Side-chain changes in a nanobody designed against Neisseria zoodegmatis HigB-1

The target was the plasmid maintenance system killer protein HigB-1, a toxin from Neisseria zoodegmatis. The site lay near its N-terminus, on a lysine-rich loop and the helix that follows.

Target sequence: MIKSFKHKGLAIFFETGNKAGIQANHAEKLKLQLSALNRATSPRDVNAPGWQLHQLSGNLKDHWSIKVNGNWRITFRFNGNDVEVVDYQDYH

Starting nanobody: QVQLQESGGGLVQAGGSLRLSCAASGRTSSIKAMGWFRQAPGKEREFVATILLSGGLTYYTDSVKGRFTISRDNAKNTVYLQMNSLKPDDTAVYYCAALTYAYDGPLEEDDAAYWGQGTQVTVSS

Folding the sequences together gives this model.
């Protein structure tokens, strides 16, 4: 399950569907990806075609990334079966 | 429909300690985080501390780090603010706040869905 966010607008979107804090044209894909993260127990559970799952390096080596659209990605880490510190950023 | 009730405010000398409580009632299953703000006379309400109700992650404003500790008792739907090494600058009305999303970071007034009525903390020299 998702336990925490580092992105305020994404947290609000996840809980309420309010799009004001996200890119509005990402809403359908973010809904699918957040739903998958909330059910996920390991990184493999979010390795869908086109999502380009990969592990980050450096300071974020225990974090993972999936692609939203364009240069935008969701990043997160696992703590046991839970997903934490979910962030949403433009990686241009 | 969530009600927040603060308690534990009062008058204390500088260097002293005080413990605030905030009990949540009503439809509390929607609450994902709780925290504290404060408002000194003539100033805007400012963020103090937050705690996520799942996982227990905490975040503090810089001026209270090491002196204040936020904690929770989920069975009682209550959060606490232990305030140690109090300074005159900590004098304010302290407000409990509740959020419907789990954000790990500093809060703004607009982030809270529910507010308590406030409890006065006065720190004398």
């Amino acid at each position: 399950m998702i336990k925490s966010f580092k992105h305020k607008g994404l947290a609000i979107f996840f809980e309420t569907g309010n799009k004001a804090g996200i890119q509005a044209n990402h809403a359908e894909k973010l809904k699918l990806q957040l739903s998958a993260l909330n059910r996920a127990t390991s990184p493999r559970d979010v390795n869908a075609p086109g999502w380009q799952l990969h592990q980050l390096s450096g300071n974020l080596k225990d974090h993972w990334s999936i692609k939203v659209n364009g240069n935008w990605r969701i990043t997160f880490r696992f703590n046991g079966n839970d997903v934490e510190v979910v962030d949403y950023q433009d990686y241009h | 429909q969530v009600q927040l009730q603060e308690s534990g405010g009062g008058l204390v000398q500088a260097g002293g300690s005080l413990r605030l409580s905030c009990a949540a009632s009503g439809r509390t299953s929607s609450i994902k985080a709780m925290g504290w703000f404060r408002q000194a006379p003539g100033k805007e309400r400012e963020f103090v501390a937050t705690i996520l109700l799942s996982g227990g992650l905490t975040y503090y404003t810089d001026s209270v780090k090491g002196r204040f500790t936020i904690s929770r008792d989920n069975a009682k739907n209550t959060v606490y603010l232990q305030m140690n090494s109090l300074k005159p600058d900590d004098t304010a009305v302290y407000y409990c706040a509740a959020l419907t999303y789990a954000y790990d970071g500093p809060l703004e007034e607009d982030d809270a869905a529910y507010w308590g009525q406030g409890t006065q903390v006065t720190v004398s020299s």

Residues are numbered sequentially along each chain, not by an antibody scheme. All structures and effects on binding were computational predictions, not measurements.

The starting binder engaged the site mainly through CDR3, where the backbones of A102 and D104 hydrogen-bonded to target F5. In CDR2, L52 rested against target S4. Each round changed the running best, initially this design, and was compared with it.

Round 1. The binder received S54N/D111Y. S54 in CDR2 had hydrogen-bonded to target K3, and D111 in CDR3 had lain against target K8 in a salt bridge. The predicted hold on the target became much looser, and the changes were discarded. The variant could not be placed reliably. A bulky ring may have suited K8 poorly, but the two changes could not be separated.

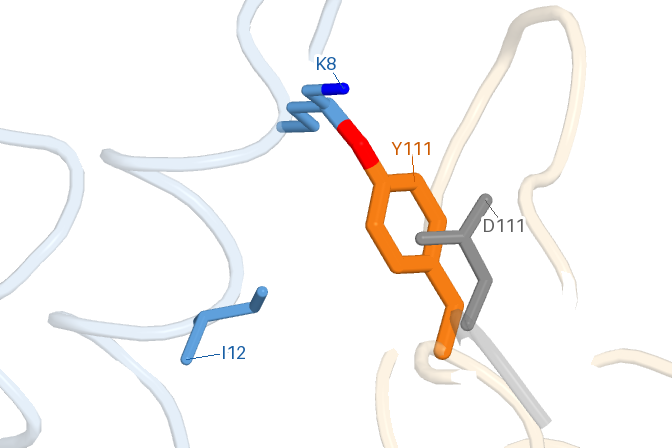
Binder change D111Y near target K8 and I12, with the old side chain in gray, the new one in orange and target residues in blue. Each close-up shows one of several predicted models, with close polar atoms joined by dashes; some don't hold up in repeat predictions, and the text doesn't count them.

Round 2. Y101R replaced a CDR3 ring that lay against K8, A11 and I12 on the target helix. Versus the running best, this variant was predicted to be a far weaker binder and was dropped. No dependable pose emerged. Arginine probably covered the nonpolar patch poorly while bringing positive charge close to K8.

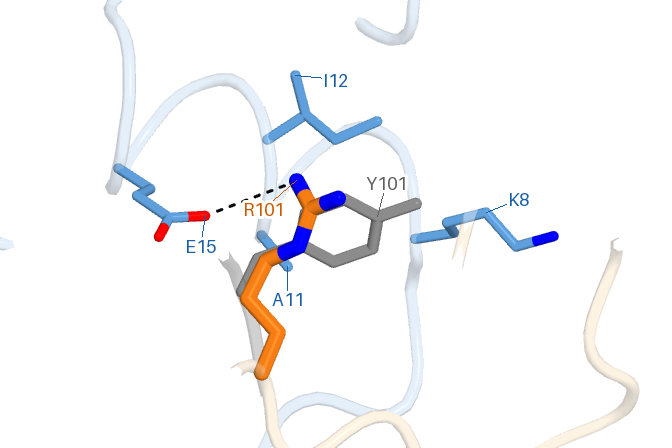
Y101R with target K8, A11, I12 and E15.

Round 3. Y101F/P106E removed the hydroxyl from that ring and replaced a CDR3 proline that only grazed target K8. With these changes, predicted binding became tighter, and the variant became the running best. F101 kept the helix contacts and added target E15, while E106 remained marginal. Hydrogen bonds from binder S54 to target K3 and from the D104 backbone to target K6 were lost. Phenylalanine may have seated better on the helix, although neither change was tested alone.

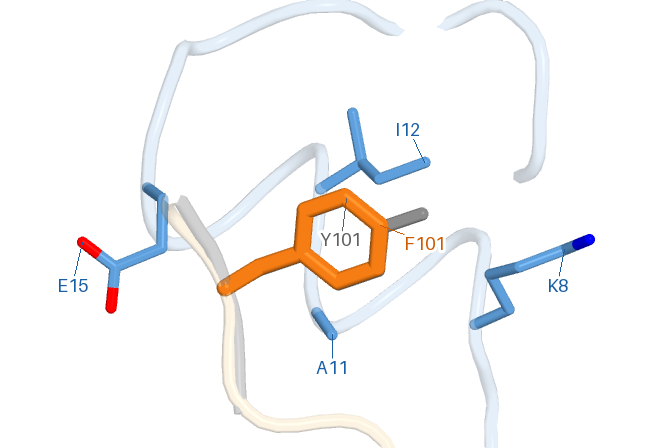
Y101F with target K8, A11, I12 and E15.

Round 4. D111G removed the binder side chain that paired with target K8. The variant was expected to bind much worse and was not kept. Its position on the target was uncertain. Glycine offered the lysine neither a polar side chain nor a packing surface, and may also have loosened CDR3.

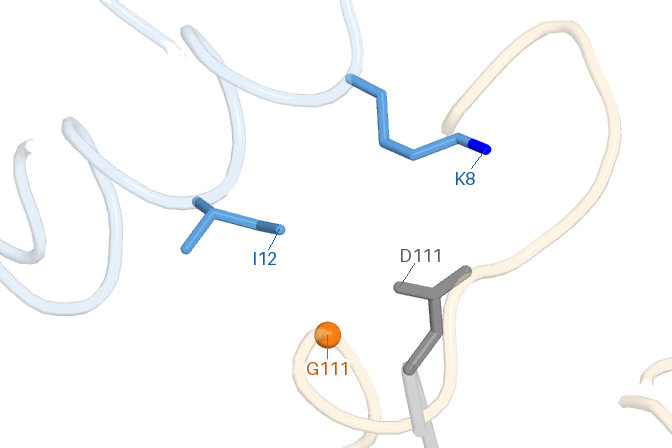
D111G with target K8 and I12.

Round 5. F101H altered the binder ring spanning target K8, A11, I12 and E15. The change sharply reduced predicted binding and was rejected. No trustworthy complex was obtained. Histidine, though aromatic, was probably too small and polar for the patch around A11 and I12.

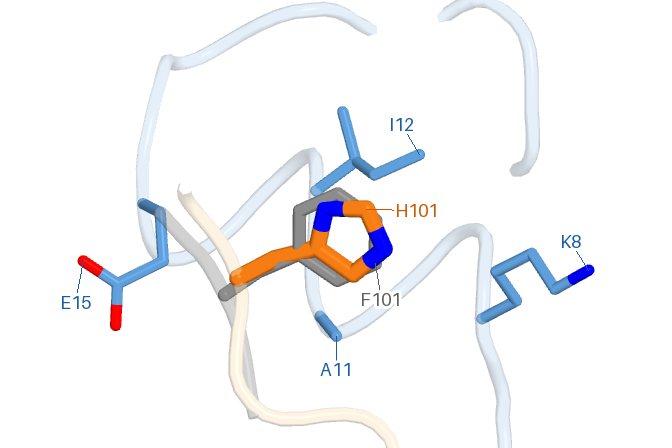
F101H with target K8, A11, I12 and E15.

Round 6. L52F/D111E enlarged a CDR2 residue by then only brushing target S4 and lengthened the aspartate paired with target K8. The predicted result was a severely impaired binder, which was set aside. No binding mode could be assigned with confidence. Since the charge was retained, the longer reach of glutamate or the bulk of F52 may have been responsible.

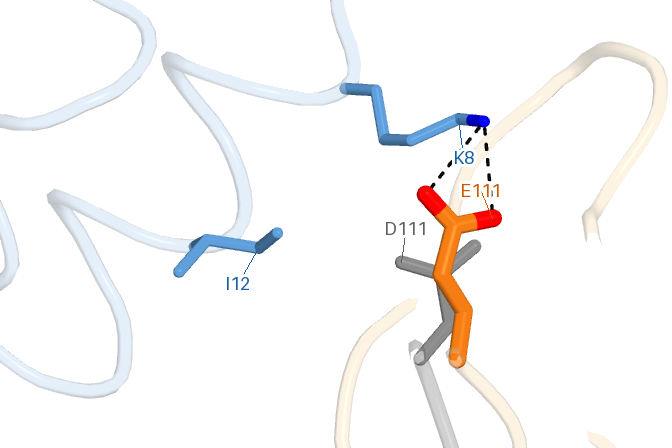
D111E with target K8 and I12.

Round 7. D104I replaced a CDR3 residue that lay against target K6, formed a salt bridge with it and bonded to the backbone of target F5. The modelled hold on the target was tighter, and the change was carried forward. I104 kept the backbone bond but lost the K6 contacts, so the salt bridge appeared dispensable. The contacts did not explain the gain, though a β-branched residue may have favored the extended backbone needed to pair with F5.

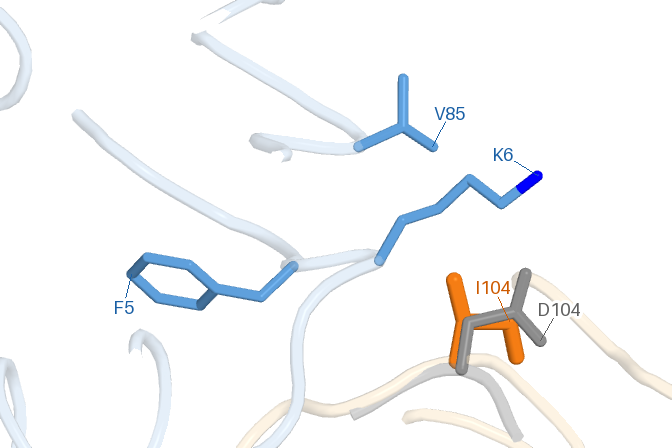
D104I with target F5, K6 and V85.

Round 8. Y103S shortened a CDR3 side chain that lay along target K6, H7 and K8. Against the running best, the variant was predicted to be a much weaker binder and was discarded. S103 reached only K8, suggesting that the ring's coverage of the target loop mattered.

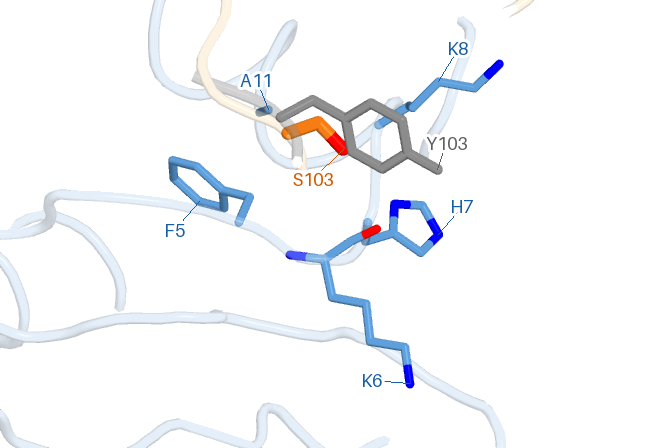
Y103S with target F5, K6, H7, K8 and A11.

Round 9. Y103E/E108Y replaced the same tyrosine and a CDR3 glutamate at the fringe of target K8. Once these changes were introduced, computed binding became far weaker, and they were not retained. The pose was unresolved. As in round 8, losing the ring at 103 was a likely cause, even with an acid offered to the nearby lysines, but E108Y may have contributed.

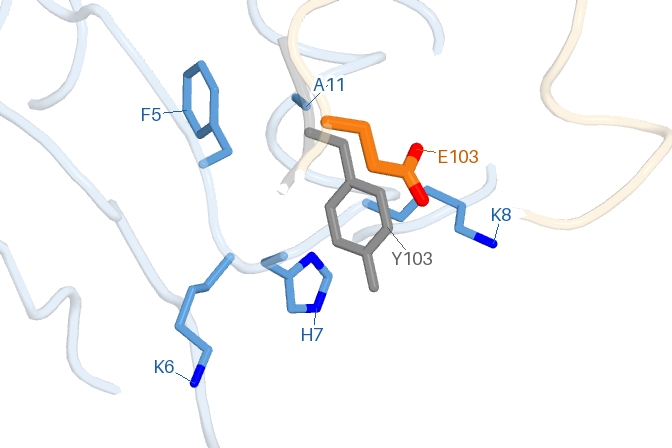
Y103E laid onto the earlier design's pose, with target F5, K6, H7, K8 and A11.

Round 10. E108D shortened that binder glutamate, which had made little contact with target K8. The variant was expected to bind about as well as the running best, which stayed in place. D108 did form a salt bridge with K8, but this may have added little because binder D111 already engaged that lysine.

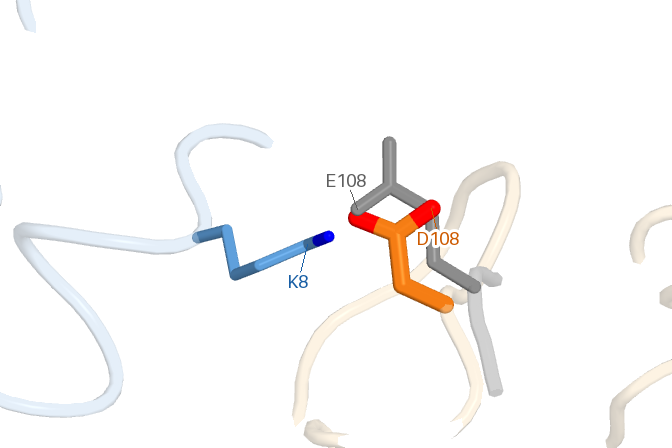
E108D with target K8.

Round 11. L57N/T100N changed a CDR2 leucine that skimmed target S4 and V85 and a CDR3 threonine that skimmed target E15. Together they boosted predicted binding and were carried forward. N57 had no persistent target contact and N100 stayed peripheral, while binder F101 regained packing against E15, first seen in round 3. The benefit may have been indirect, through loop positioning, and could not be assigned to either change.

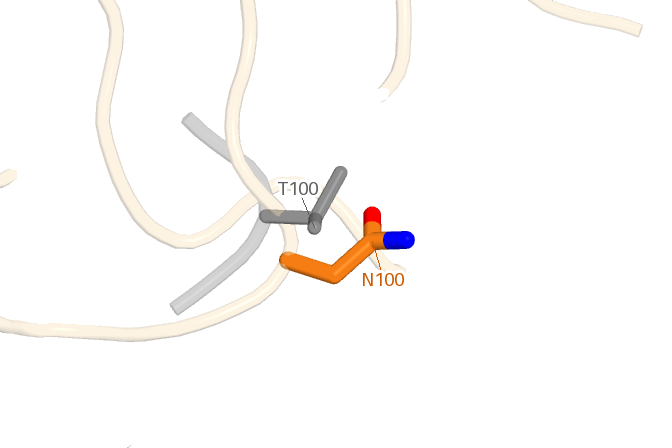
T100N, with no target residue close enough to be drawn.

Round 12. D111N removed the charge from the binder residue salt-bridged to target K8. The prediction was an essentially equivalent binder, and D111 was retained. N111 still lay against K8 and now hydrogen-bonded to it. Taken with the earlier variants, this suggested that a short polar side chain mattered more than the charge.

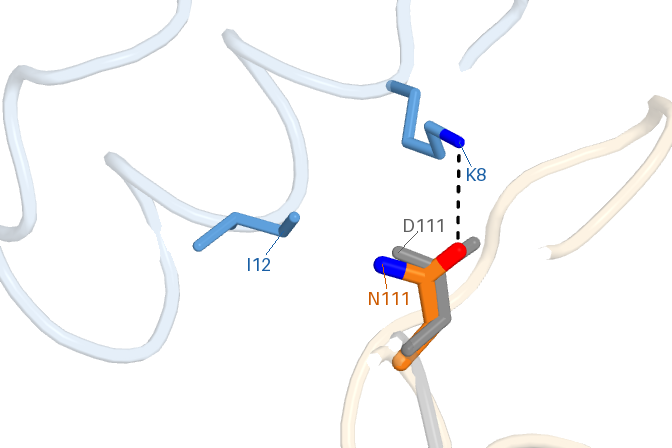
D111N with target K8 and I12.

Round 13. A102P/Y103P replaced the binder alanine bonded to the backbone of target F5 and the tyrosine covering target K6 to K8. The predicted hold was far looser, and the pair was rejected. No credible pose was found. Proline lacks a backbone NH and restricts chain geometry, so it may have disrupted the pairing with F5, on top of the loss of the ring.

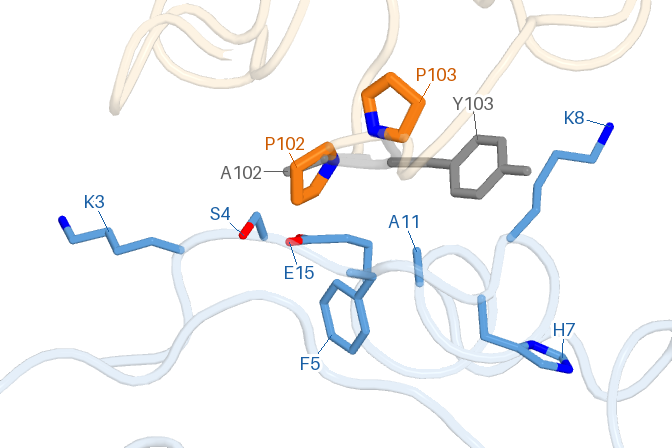
A102P/Y103P laid onto the earlier design's pose, with target K3, S4, F5, H7, K8, A11 and E15.

Round 14. A102R/Y103F changed the same two binder residues, which engaged target F5 and K6 to K8, respectively. Versus the running best, this variant was predicted to be the weaker binder and was dropped. R102 kept the F5 bond, hydrogen-bonded to the backbone of target I2 and formed a salt bridge with target E15, which binder K32 also contacted. F103 preserved the tyrosine's packing. These contacts did not explain the decline, which may have reflected the cost of confining arginine or the missing hydroxyl.

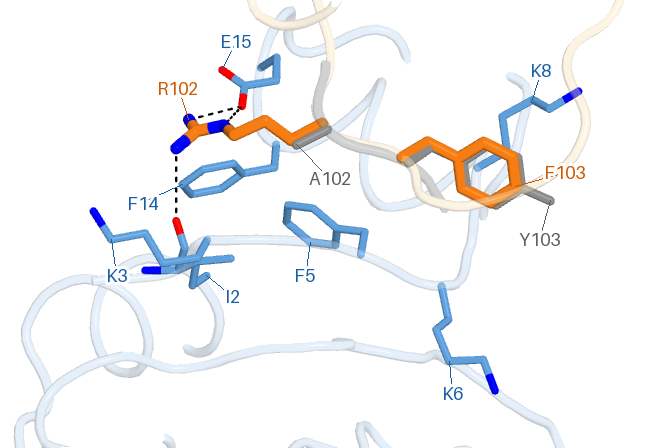
A102R/Y103F with target I2, K3, F5, K6, K8, F14 and E15.

Round 15. F101D put an acid in place of the binder ring lying on target K8, A11, I12 and E15. With this change, modelled binding became much weaker, and F101 was kept. The complex could not be modelled reliably. Aspartate probably left the nonpolar patch uncovered and may have been repelled by E15.

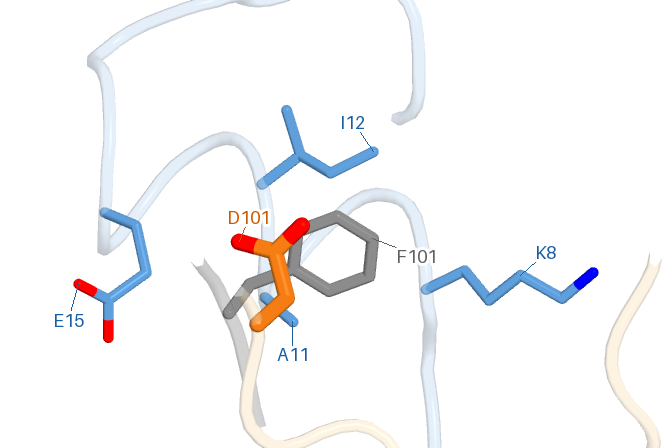
F101D with target K8, A11, I12 and E15.

Round 16. A102M/E106D lengthened the binder residue backbone-bonded to target F5 and shortened one that grazed target K8. The variant was expected to bind about the same and was not adopted. M102 kept the backbone bond and nestled against target K3, F5 and F14. D106 stayed marginal, and binder K32 contacted target E15. There appeared to be room at 102, but the added packing brought no net gain in this pair.

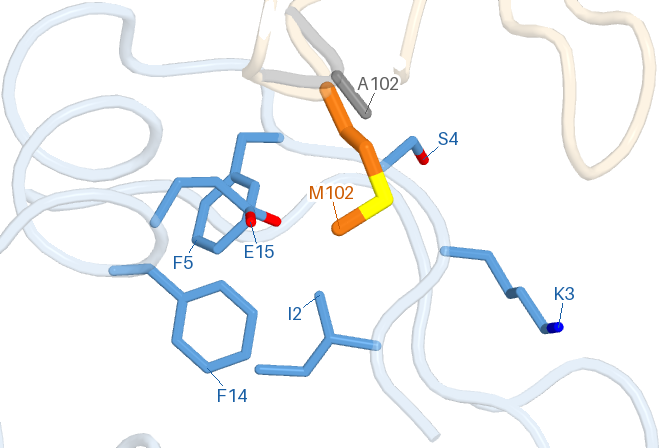
A102M with target I2, K3, S4, F5, F14 and E15.

Round 17. S54W/F101W enlarged a CDR2 serine in only slight contact with target K3 and the ring on target K8, A11, I12 and E15. The changes greatly reduced predicted binding and were discarded. W54 reached target K3, N79, D82 and E84, whereas W101 lost A11. Binder A102 gained contact with target S4, and I104 lost it. Either tryptophan may have shifted the binder from its earlier seat.

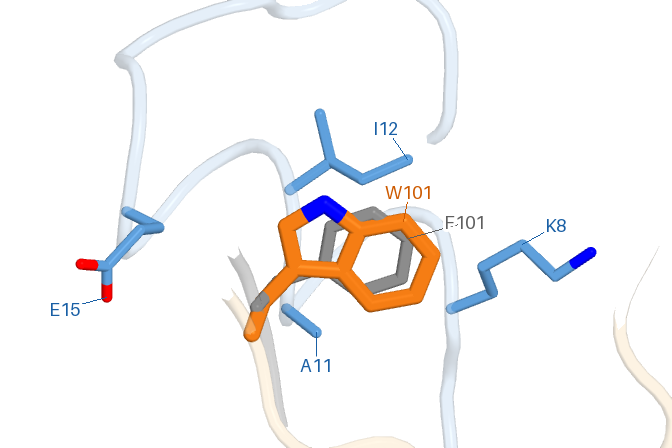
F101W with target K8, A11, I12 and E15.

The best design overall came from round 11 and carried L57N/T100N/Y101F/D104I/P106E. Its interface was modelled with confidence, and it was predicted to bind far better than the start.

Final nanobody: QVQLQESGGGLVQAGGSLRLSCAASGRTSSIKAMGWFRQAPGKEREFVATILLSGGNTYYTDSVKGRFTISRDNAKNTVYLQMNSLKPDDTAVYYCAALNFAYIGELEEDDAAYWGQGTQVTVSS

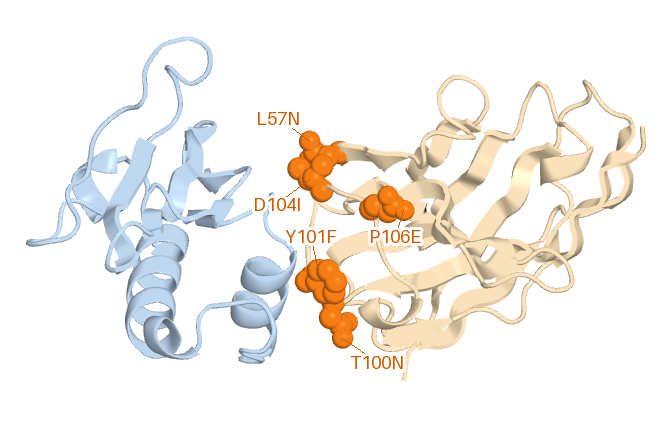
The whole final complex, with the target in pale blue, the binder in pale orange and side chains that differ from the start as orange spheres.

For this target, the predictions favored an interface carried by CDR3. They favored phenylalanine at binder position 101 over target K8, A11, I12 and E15, and tyrosine at 103 along target K6 to K8. Positions 102 and 104 needed residues able to pair with the backbone of target F5. Alanine sufficed at 102, and isoleucine was preferred to aspartate at 104, where it joined L52 against target S4. Position 111 called for a short polar partner for K8, either aspartate or asparagine.

The predictions argued against charged residues or histidine at 101, loss of the ring at 103 and glycine at 111. Prolines at 102 and 103, tryptophans at 54 and 101, and longer side chains at 111 were also disfavored, though only in paired changes. Extra salt bridges or packing did not by themselves signal better predicted binding.